# Designing a minibinder against a Trebonia universal stress protein

A strand edge beside a hydrophobic surface poses a double problem: backbone groups need hydrogen-bond partners in place of water, while greasy side chains need close-fitting cover. Our target, a universal stress protein from Trebonia sp., presents such a site, with charged residues around its rim. The structures and binding outcomes here all come from computation, and none has been measured.

Target sequence: MSTLTTNPVQTAGTLTGPLDRLVYAIVGFDGSASSLRALDAAAWLLNDRPGGMEIVYVAHLPAMAAASRTGEASDDVLQSFDDNTRDLSEKVRAHLQASHLRGAAHRWHFQRRNGAIADNLIAAADEKRSERGPDAAVILIVGRSEHGYHHDLGSVPSALERHVHYPVIIIP

Starting binder, 67 residues: MKKNRIEIIFNSENYSRKEKEEYYELLKELFKYAFNESKQKGDPDEEYEEQFKEFKEEYEEFKKSKK

Backbone model:
Amino acid sequence: MSTLTTNPVQTAGTLTGPLDRLVYAIVGFDGSASSLRALDAAAWLLNDRPGGMEIVYVAHLPAMAAASRTGEASDDVLQSFDDNTRDLSEKVRAHLQASHLRGAAHRWHFQRRNGAIADNLIAAADEKRSERGPDAAVILIVGRSEHGYHHDLGSVPSALERHVHYPVIIIP
Amino acid sequence: MKKNRIEIIFNSENYSRKEKEEYYELLKELFKYAFNESKQKGDPDEEYEEQFKEFKEEYEEFKKSKK
């Protein structure tokens, strides 16, 4: 059993082991029970290690994207989109505030992206790796849908397999 | 397909030994999490125990390989 080091170092090349490395979890979130379990898994990982989590809601509104290209999106559609984002952000906040895990309380950010889920989760991971450098570990954590590989979840694993730059963990 | 199995997508061939070691340590923590959650819900946890055994064997093989 290795001993804990007394010199926490945030710079590259001087880290003393995997437990001292910065860990950033990119958590796919859509408000489902499985995505809440993915949040809990990420909070568990951060409970006693440095790092944080980026909680990423990817809005996928094909009709919205098509309307935007034609300029036909209405204020009602945009307001509904923003309302849903606000609801999900508050759901994340409430869930993490109720958590007993120390990592859940203080080191998270919520963001919305638009488009294909896998592409956006990978982009968020790429941005975090670029921001924190090669000595930070970046992982993706997503919840499994209630129906197994639902259409969105089914396409997410396939796309992520082709772009195996980061570990992807799917929580049942 | 068993419902309590963690699914992992990871091409370890693209990572240094140090990165692989970190991967295995993170997975160890996730398996501990899954096991604890399974016990708290009162669900049978035999699938997580089996998966954790498979993981430990894989991790021991990694330690021996020096790769």

The binder lays a short strand against target Val168 to Ile170, and its first helix runs from target Pro18 across Leu45 to Trp44. Each step mutates the reference, the best design so far, and is compared with it. Mutations are always in the binder and arrive in threes, so individual contributions can only be inferred.

## Step 1: K3Y+R5G+Y23V

This combination is predicted to diminish binding. Binder Lys3 makes a backbone hydrogen bond to target Arg144, whereas Tyr3 finds no lasting partner. In the first helix, Val23 still meets target Pro167, but binder Phe10 loses that proline. Gly5 may also loosen the binder's N-terminal loop.

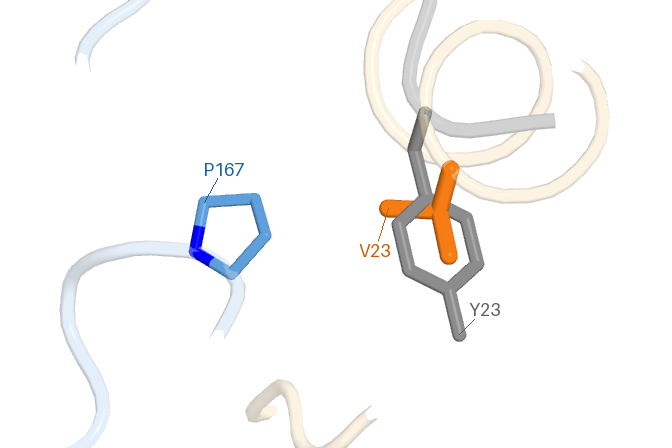
Y23V beside target Pro167, with the old side chain in gray, the new one in orange and target residues in blue. Only one of the repeated predictions is pictured each time, with dashes for its possible hydrogen bonds; the text follows the consensus of the predictions, so the two can differ.

## Step 2: I6P+F10W+N14L

Predicted affinity is essentially unchanged, and the reference stays. In the loops flanking the binder's strand, Pro6 settles against target Pro172, Trp10 keeps phenylalanine's contact with target Pro167, and Leu14 reaches target His165. Extra contacts do not automatically improve a design.

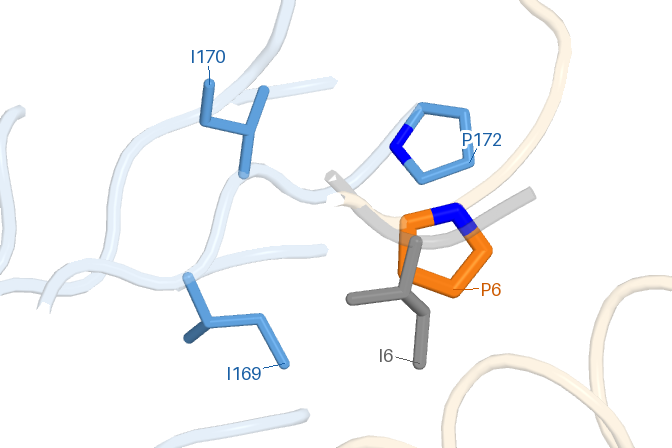
I6P near target Ile169, Ile170 and Pro172.

## Step 3: N11G+Y15F+N36I

The variant ranks worse. Binder Tyr15 hydrogen-bonds to the backbone of target His165 and Tyr166. Phe15 rests against that loop but has no hydroxyl to offer it, a plausible cost. Gly11 only grazes the target, and Ile36 gives up asparagine's faint contact with target Trp44.

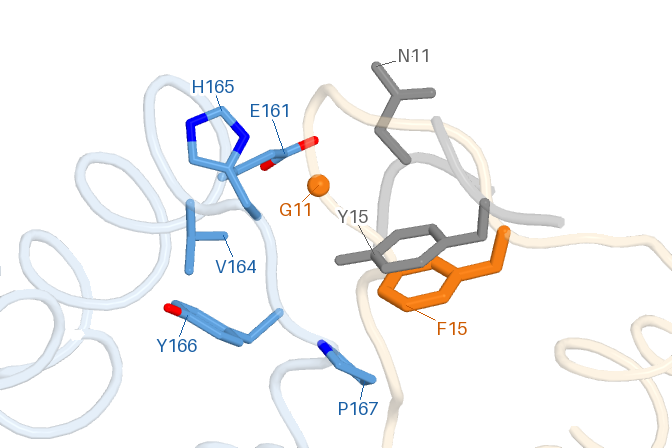
Y15F and N11G near target Glu161 and Val164 through Pro167.

## Step 4: E7D+Y15W+L26F

These mutations underperform in silico. The shorter Asp7 preserves the salt bridge to target Arg144 and the backbone pairing with target Ile170. Phe26 extends leucine's reach from target Val23 and Leu45 to Ala137 and Ile139. Trp15, however, trades tyrosine's hydrogen bonds for contact with target Pro167, which binder Phe10 loses.

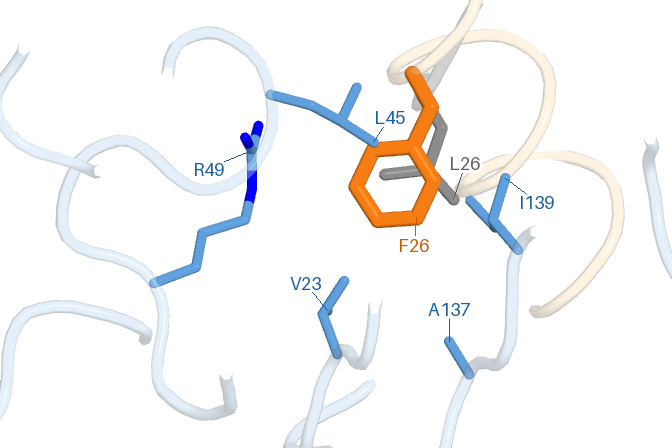
L26F among target Val23, Leu45, Arg49, Ala137 and Ile139.

## Step 5: K3L+E7L+I9D

Predicted affinity decreases. Leu3 and Leu7 both lose their hold on target Arg144, and the binder's backbone bonds to target Val168 and Ile170 disappear as the pose shifts. Asp9 puts a carboxylate where isoleucine touched target Pro157, Glu161 and Val168. A partly greasy, partly acidic patch probably suits it poorly.

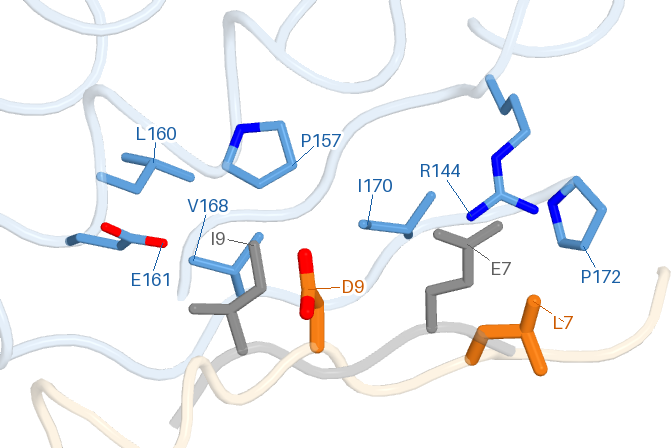
E7L and I9D with target Arg144, Pro157, Glu161, Val168 and Ile170.

## Step 6: E7D+L27I+Y33E

This design is predicted to bind worse. Asp7 again keeps glutamate's contacts. Binder Tyr33 covers target Asp40, Ala41 and Trp44, but Glu33 abandons them for a salt bridge to target Arg49, apparently a poor exchange for an aromatic face. The pose shifts, with Ile27 touching target Pro167 instead of Ile169.

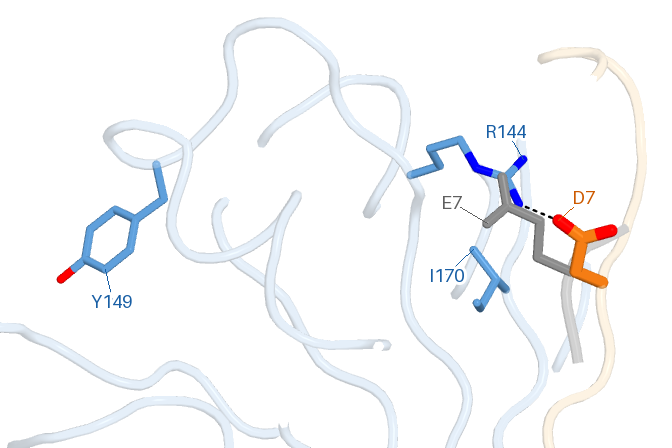
E7D beside target Arg144, Tyr149 and Ile170.

## Step 7: I8F+E19F+L30N

The variant ranks far worse. No reliable placement emerges, so the new contacts are unknown. In the reference, binder Ile8 and Leu30 converge on target Ile169, while Glu19 is peripheral. Crowding that hydrophobic junction with phenylalanine, or inserting a polar asparagine, could disrupt it.

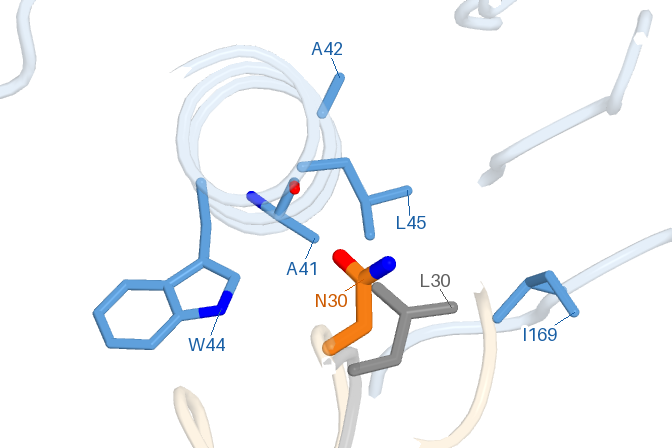
L30N laid onto the reference pose, near target Ala41, Trp44, Leu45 and Ile169.

## Step 8: F10L+N11Q+Y15F

Here the mutations are predicted to diminish binding. Leu10 retains target Pro167, Gln11 finds no steady partner, and the pose shifts. Phe15 again touches target His165 and Tyr166 without hydrogen-bonding to them, adding to the suspicion that the hydroxyl matters.

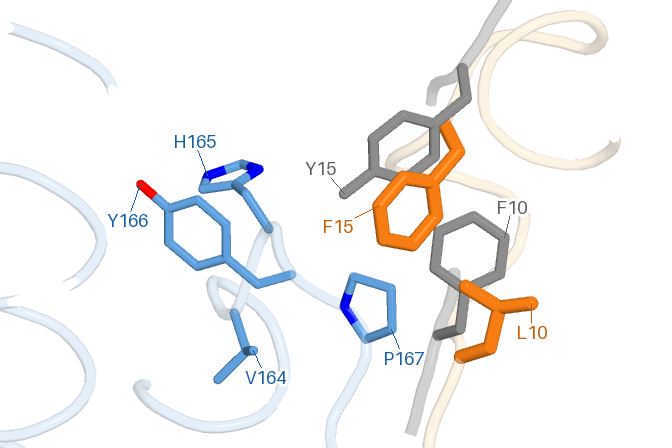
Y15F and F10L beside target Val164 through Pro167.

## Step 9: K2E+N11L+Y33W

This set is predicted to boost binding and becomes the reference. Glu2 turns a glancing contact with target Arg144 into a salt bridge. Where Asn11 merely brushed target Val164, Leu11 engages target Val156, Ala159 and Leu160. Trp33 keeps tyrosine's partners and extends its larger ring to target Ile171. Binder Ile9 also exchanges target Pro157 for Gly154 and Ser155. Charge matching and added hydrophobic cover could both contribute.

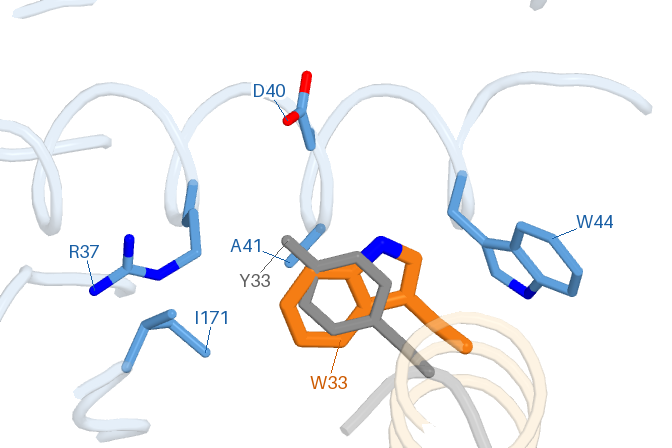
Y33W among target Arg37, Asp40, Ala41, Trp44 and Ile171.

## Step 10: E2L+N4K+K28P

Against the new reference, predicted affinity decreases. Leu2 cannot form the salt bridge to target Arg144, while Lys4 stays marginal. Pro28 makes no steady target contact but removes a backbone hydrogen-bond donor inside the binder's first helix. Binder Ile9 loses target Gly154 and Ser155, and binder Leu11 loses target Val156.

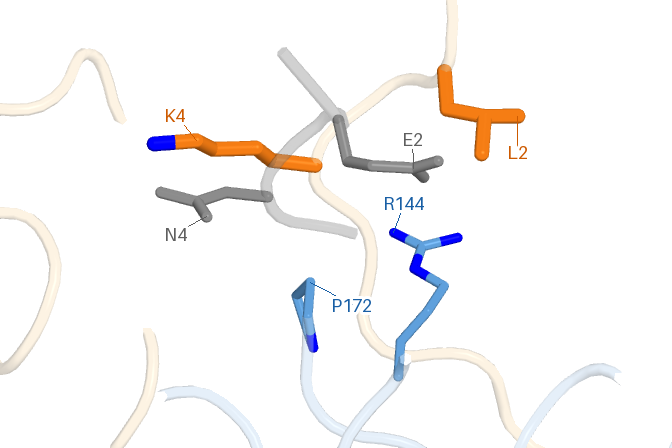
N4K and E2L near target Arg144 and Pro172.

## Step 11: N4S+F10M+K28Y

The design underperforms in silico by a wide margin. Flexible Met10 fails to hold target Pro167, where phenylalanine offered a flat ring. Ser4 and Tyr28 have little or no target contact, like their predecessors. Binder Ile9 and Leu11 lose the same partners as in step 10, so those losses alone cannot explain the steeper fall.

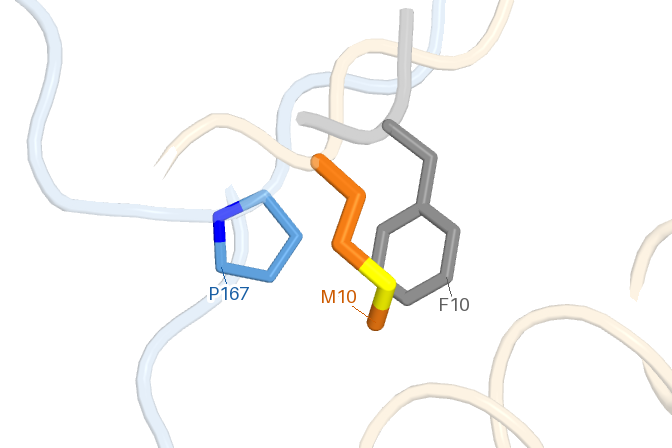
F10M beside target Pro167.

## Step 12: E19F+E29D+K63H

Binding is predicted to be much worse. In this reference, binder Glu19 forms a salt bridge with target Arg129, which Phe19 exchanges for contact with target Ala137. Asp29 keeps its backbone bond to target Trp44 and gains a salt bridge to target Arg49, while His63 stays off the interface. The losses at binder Ile9 and Leu11 recur, and no single cause stands out.

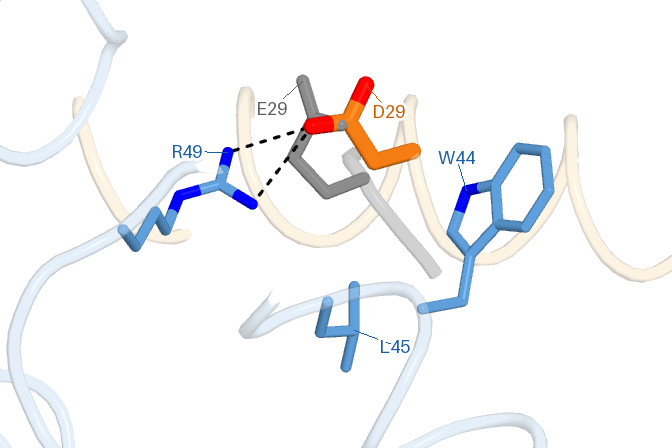
E29D near target Trp44, Leu45 and Arg49.

## Step 13: E22V+L27I+E29T

This variant outperforms the reference in silico and replaces it. Thr29 retains the backbone bond to target Trp44, adds contact with target Leu45 and hydrogen-bonds to target Arg49. Threonine's methyl and hydroxyl seem well matched to this boundary between greasy and charged surface. Val22 gives up a salt bridge to target Arg21 but lies against both that residue and target Pro18. Ile27 loses leucine's slight contact with target Ile169.

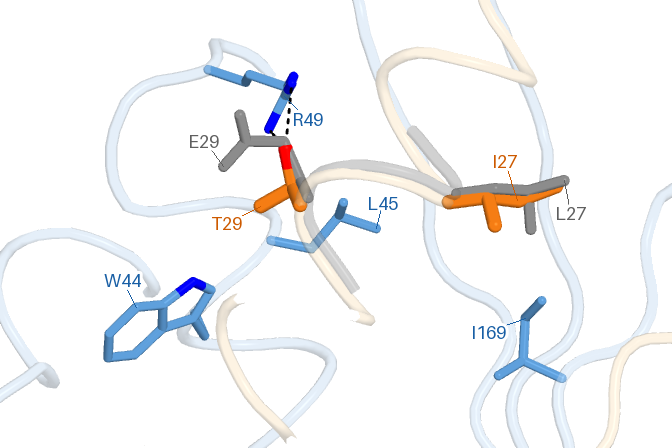
E29T and L27I with target Trp44, Leu45, Arg49 and Ile169.

## Step 14: I6P+K18E+N36F

The combination ranks worse, although the contacts offer little explanation. Pro6 skims the target's terminal strand much as isoleucine does, and Phe36 touches target Trp44 as asparagine does. Glu18 remains at the edge of target Arg21, forming no salt bridge despite its complementary charge.

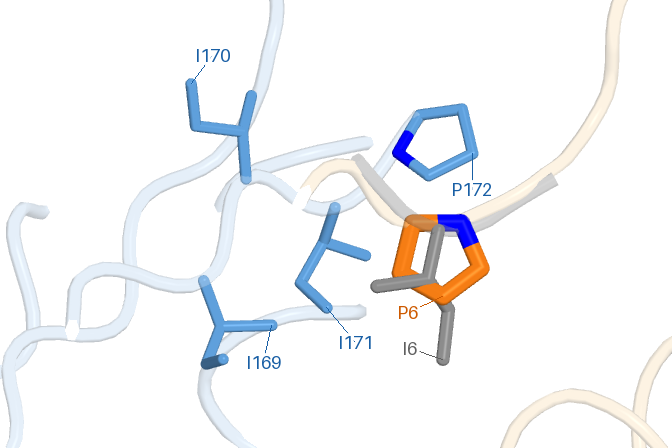
I6P alongside target Ile169 through Pro172.

## Step 15: N4L+E25M+T29F

Predicted affinity decreases sharply. Phe29 touches target Leu45 and Arg49 but loses threonine's hydrogen bonds to target Trp44 and Arg49. Its bulk may displace the helix, since binder Asn36 also leaves target Trp44. Leu4 gains target Pro172, and Met25 keeps target Leu19, without rescuing the design.

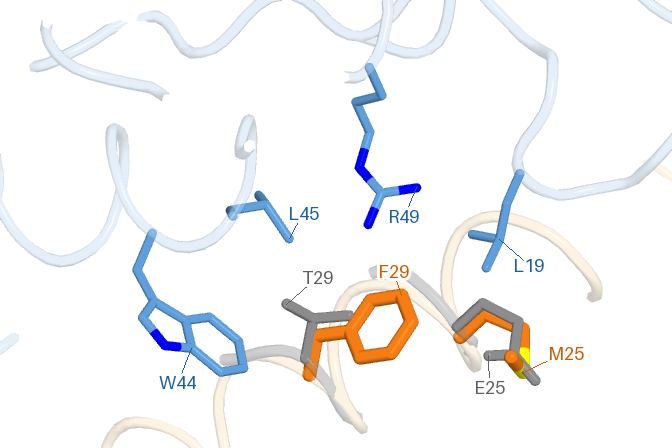
T29F and E25M with target Leu19, Trp44, Leu45 and Arg49.

## Step 16: Y15V+K18D+L30R

This design is predicted to bind far worse. Binder Leu30 nestles among target Ala41, Leu45 and Ile169, a difficult place to bury a charge, and Arg30 instead lies against target Trp44 and Leu45. Val15 loses the hydrogen bond to target Tyr166, while Asp18 gains a salt bridge to target Arg21. The pose shifts, and binder Phe10 replaces Ile9 as the backbone partner of target Val168.

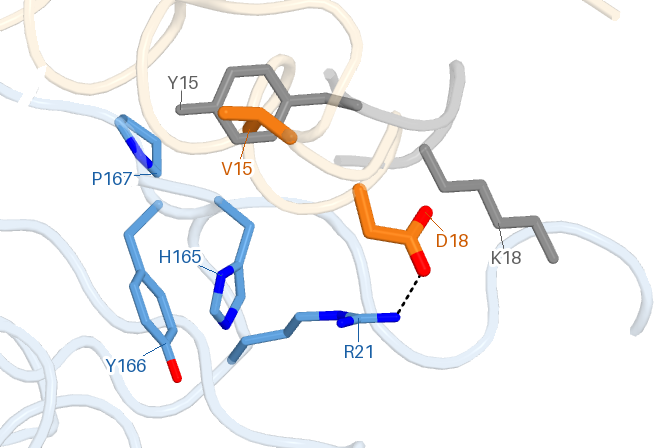
Y15V and K18D near target Arg21, His165, Tyr166 and Pro167.

## Step 17: R5H+T29P+W33F

The mutations are predicted to diminish binding greatly. Pro29 keeps the backbone bond to target Trp44 but loses target Leu45 and Arg49, and it may distort the helix. The smaller ring of Phe33 no longer reaches target Ile171. His5, like arginine, remains peripheral.

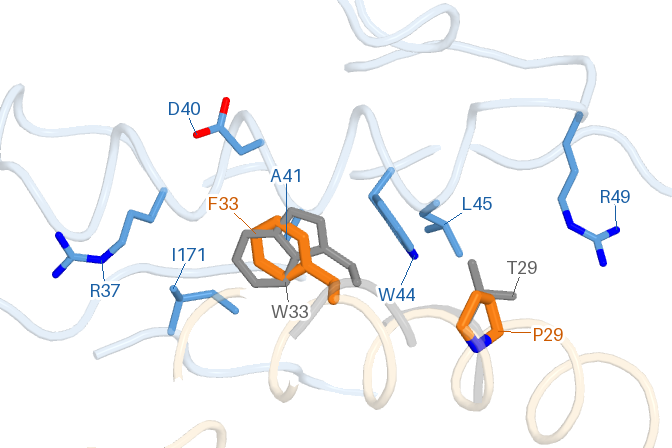
W33F and T29P with target Asp40, Ala41, Trp44, Leu45, Arg49 and Ile171.

## Step 18: I8S+I9L+K32P

The variant ranks far worse, and its position on the target cannot be trusted. Ser8 removes hydrophobic bulk that covered target Ile169. Leu9 replaces a beta-branched, strand-favoring residue that paired with target Val168, and Pro32 interrupts the binder's helix near target Trp44. Both halves of the binding surface may suffer.

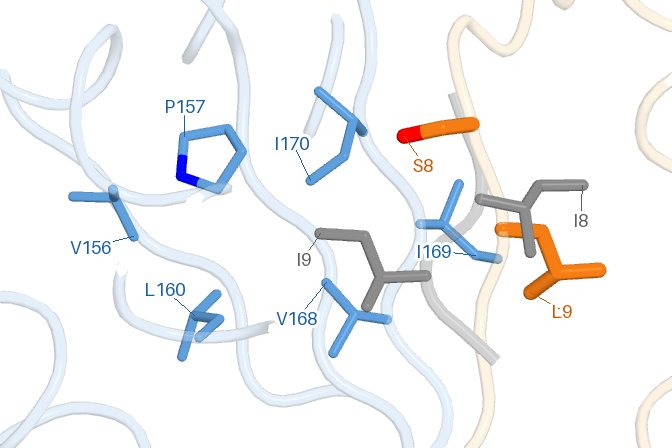
I9L and I8S near target Val156, Leu160 and Val168 through Ile170.

## The final design

The best design comes from step 13 and carries K2E+N11L+E22V+L27I+E29T+Y33W. It ranks far better than the start, with a confidently predicted interface.

Final sequence: MEKNRIEIIFLSENYSRKEKEVYYELIKTLFKWAFNESKQKGDPDEEYEEQFKEFKEEYEEFKKSKK

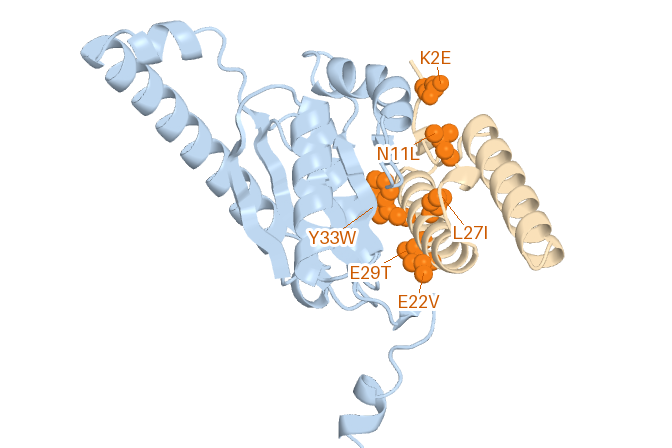
The final complex, with the target in pale blue, the binder in pale orange and side chains that differ from the start as orange spheres.

## What this target wants

The predictions favor a binder strand paired with target Val168 and Ile170. An acidic side chain at binder position 7 meets target Arg144, while isoleucines at 8 and 9 cover the hydrophobic surface around the target's strand. In the following binder loop, they favor an aromatic ring at 10 against target Pro167, leucine at 11 against target Leu160, and tyrosine at 15 to hydrogen-bond with the target backbone.

Along the binder's helix, the favored pattern is leucines at 26 and 30 over target Leu45, a compact threonine at 29 beside target Arg49, and tryptophan at 33 spanning target Trp44 and Ile171. Glu2 and Val22 accompany improvements, but as with every position here, their individual effects remain untested.

The predictions disfavor polar or charged replacements at binder positions 8, 9 and 30, loss of the Tyr15 hydroxyl, a bulky ring at 29 and prolines within the first helix. New salt bridges at the rim do not reliably offset lost hydrophobic cover or disturbed strand pairing.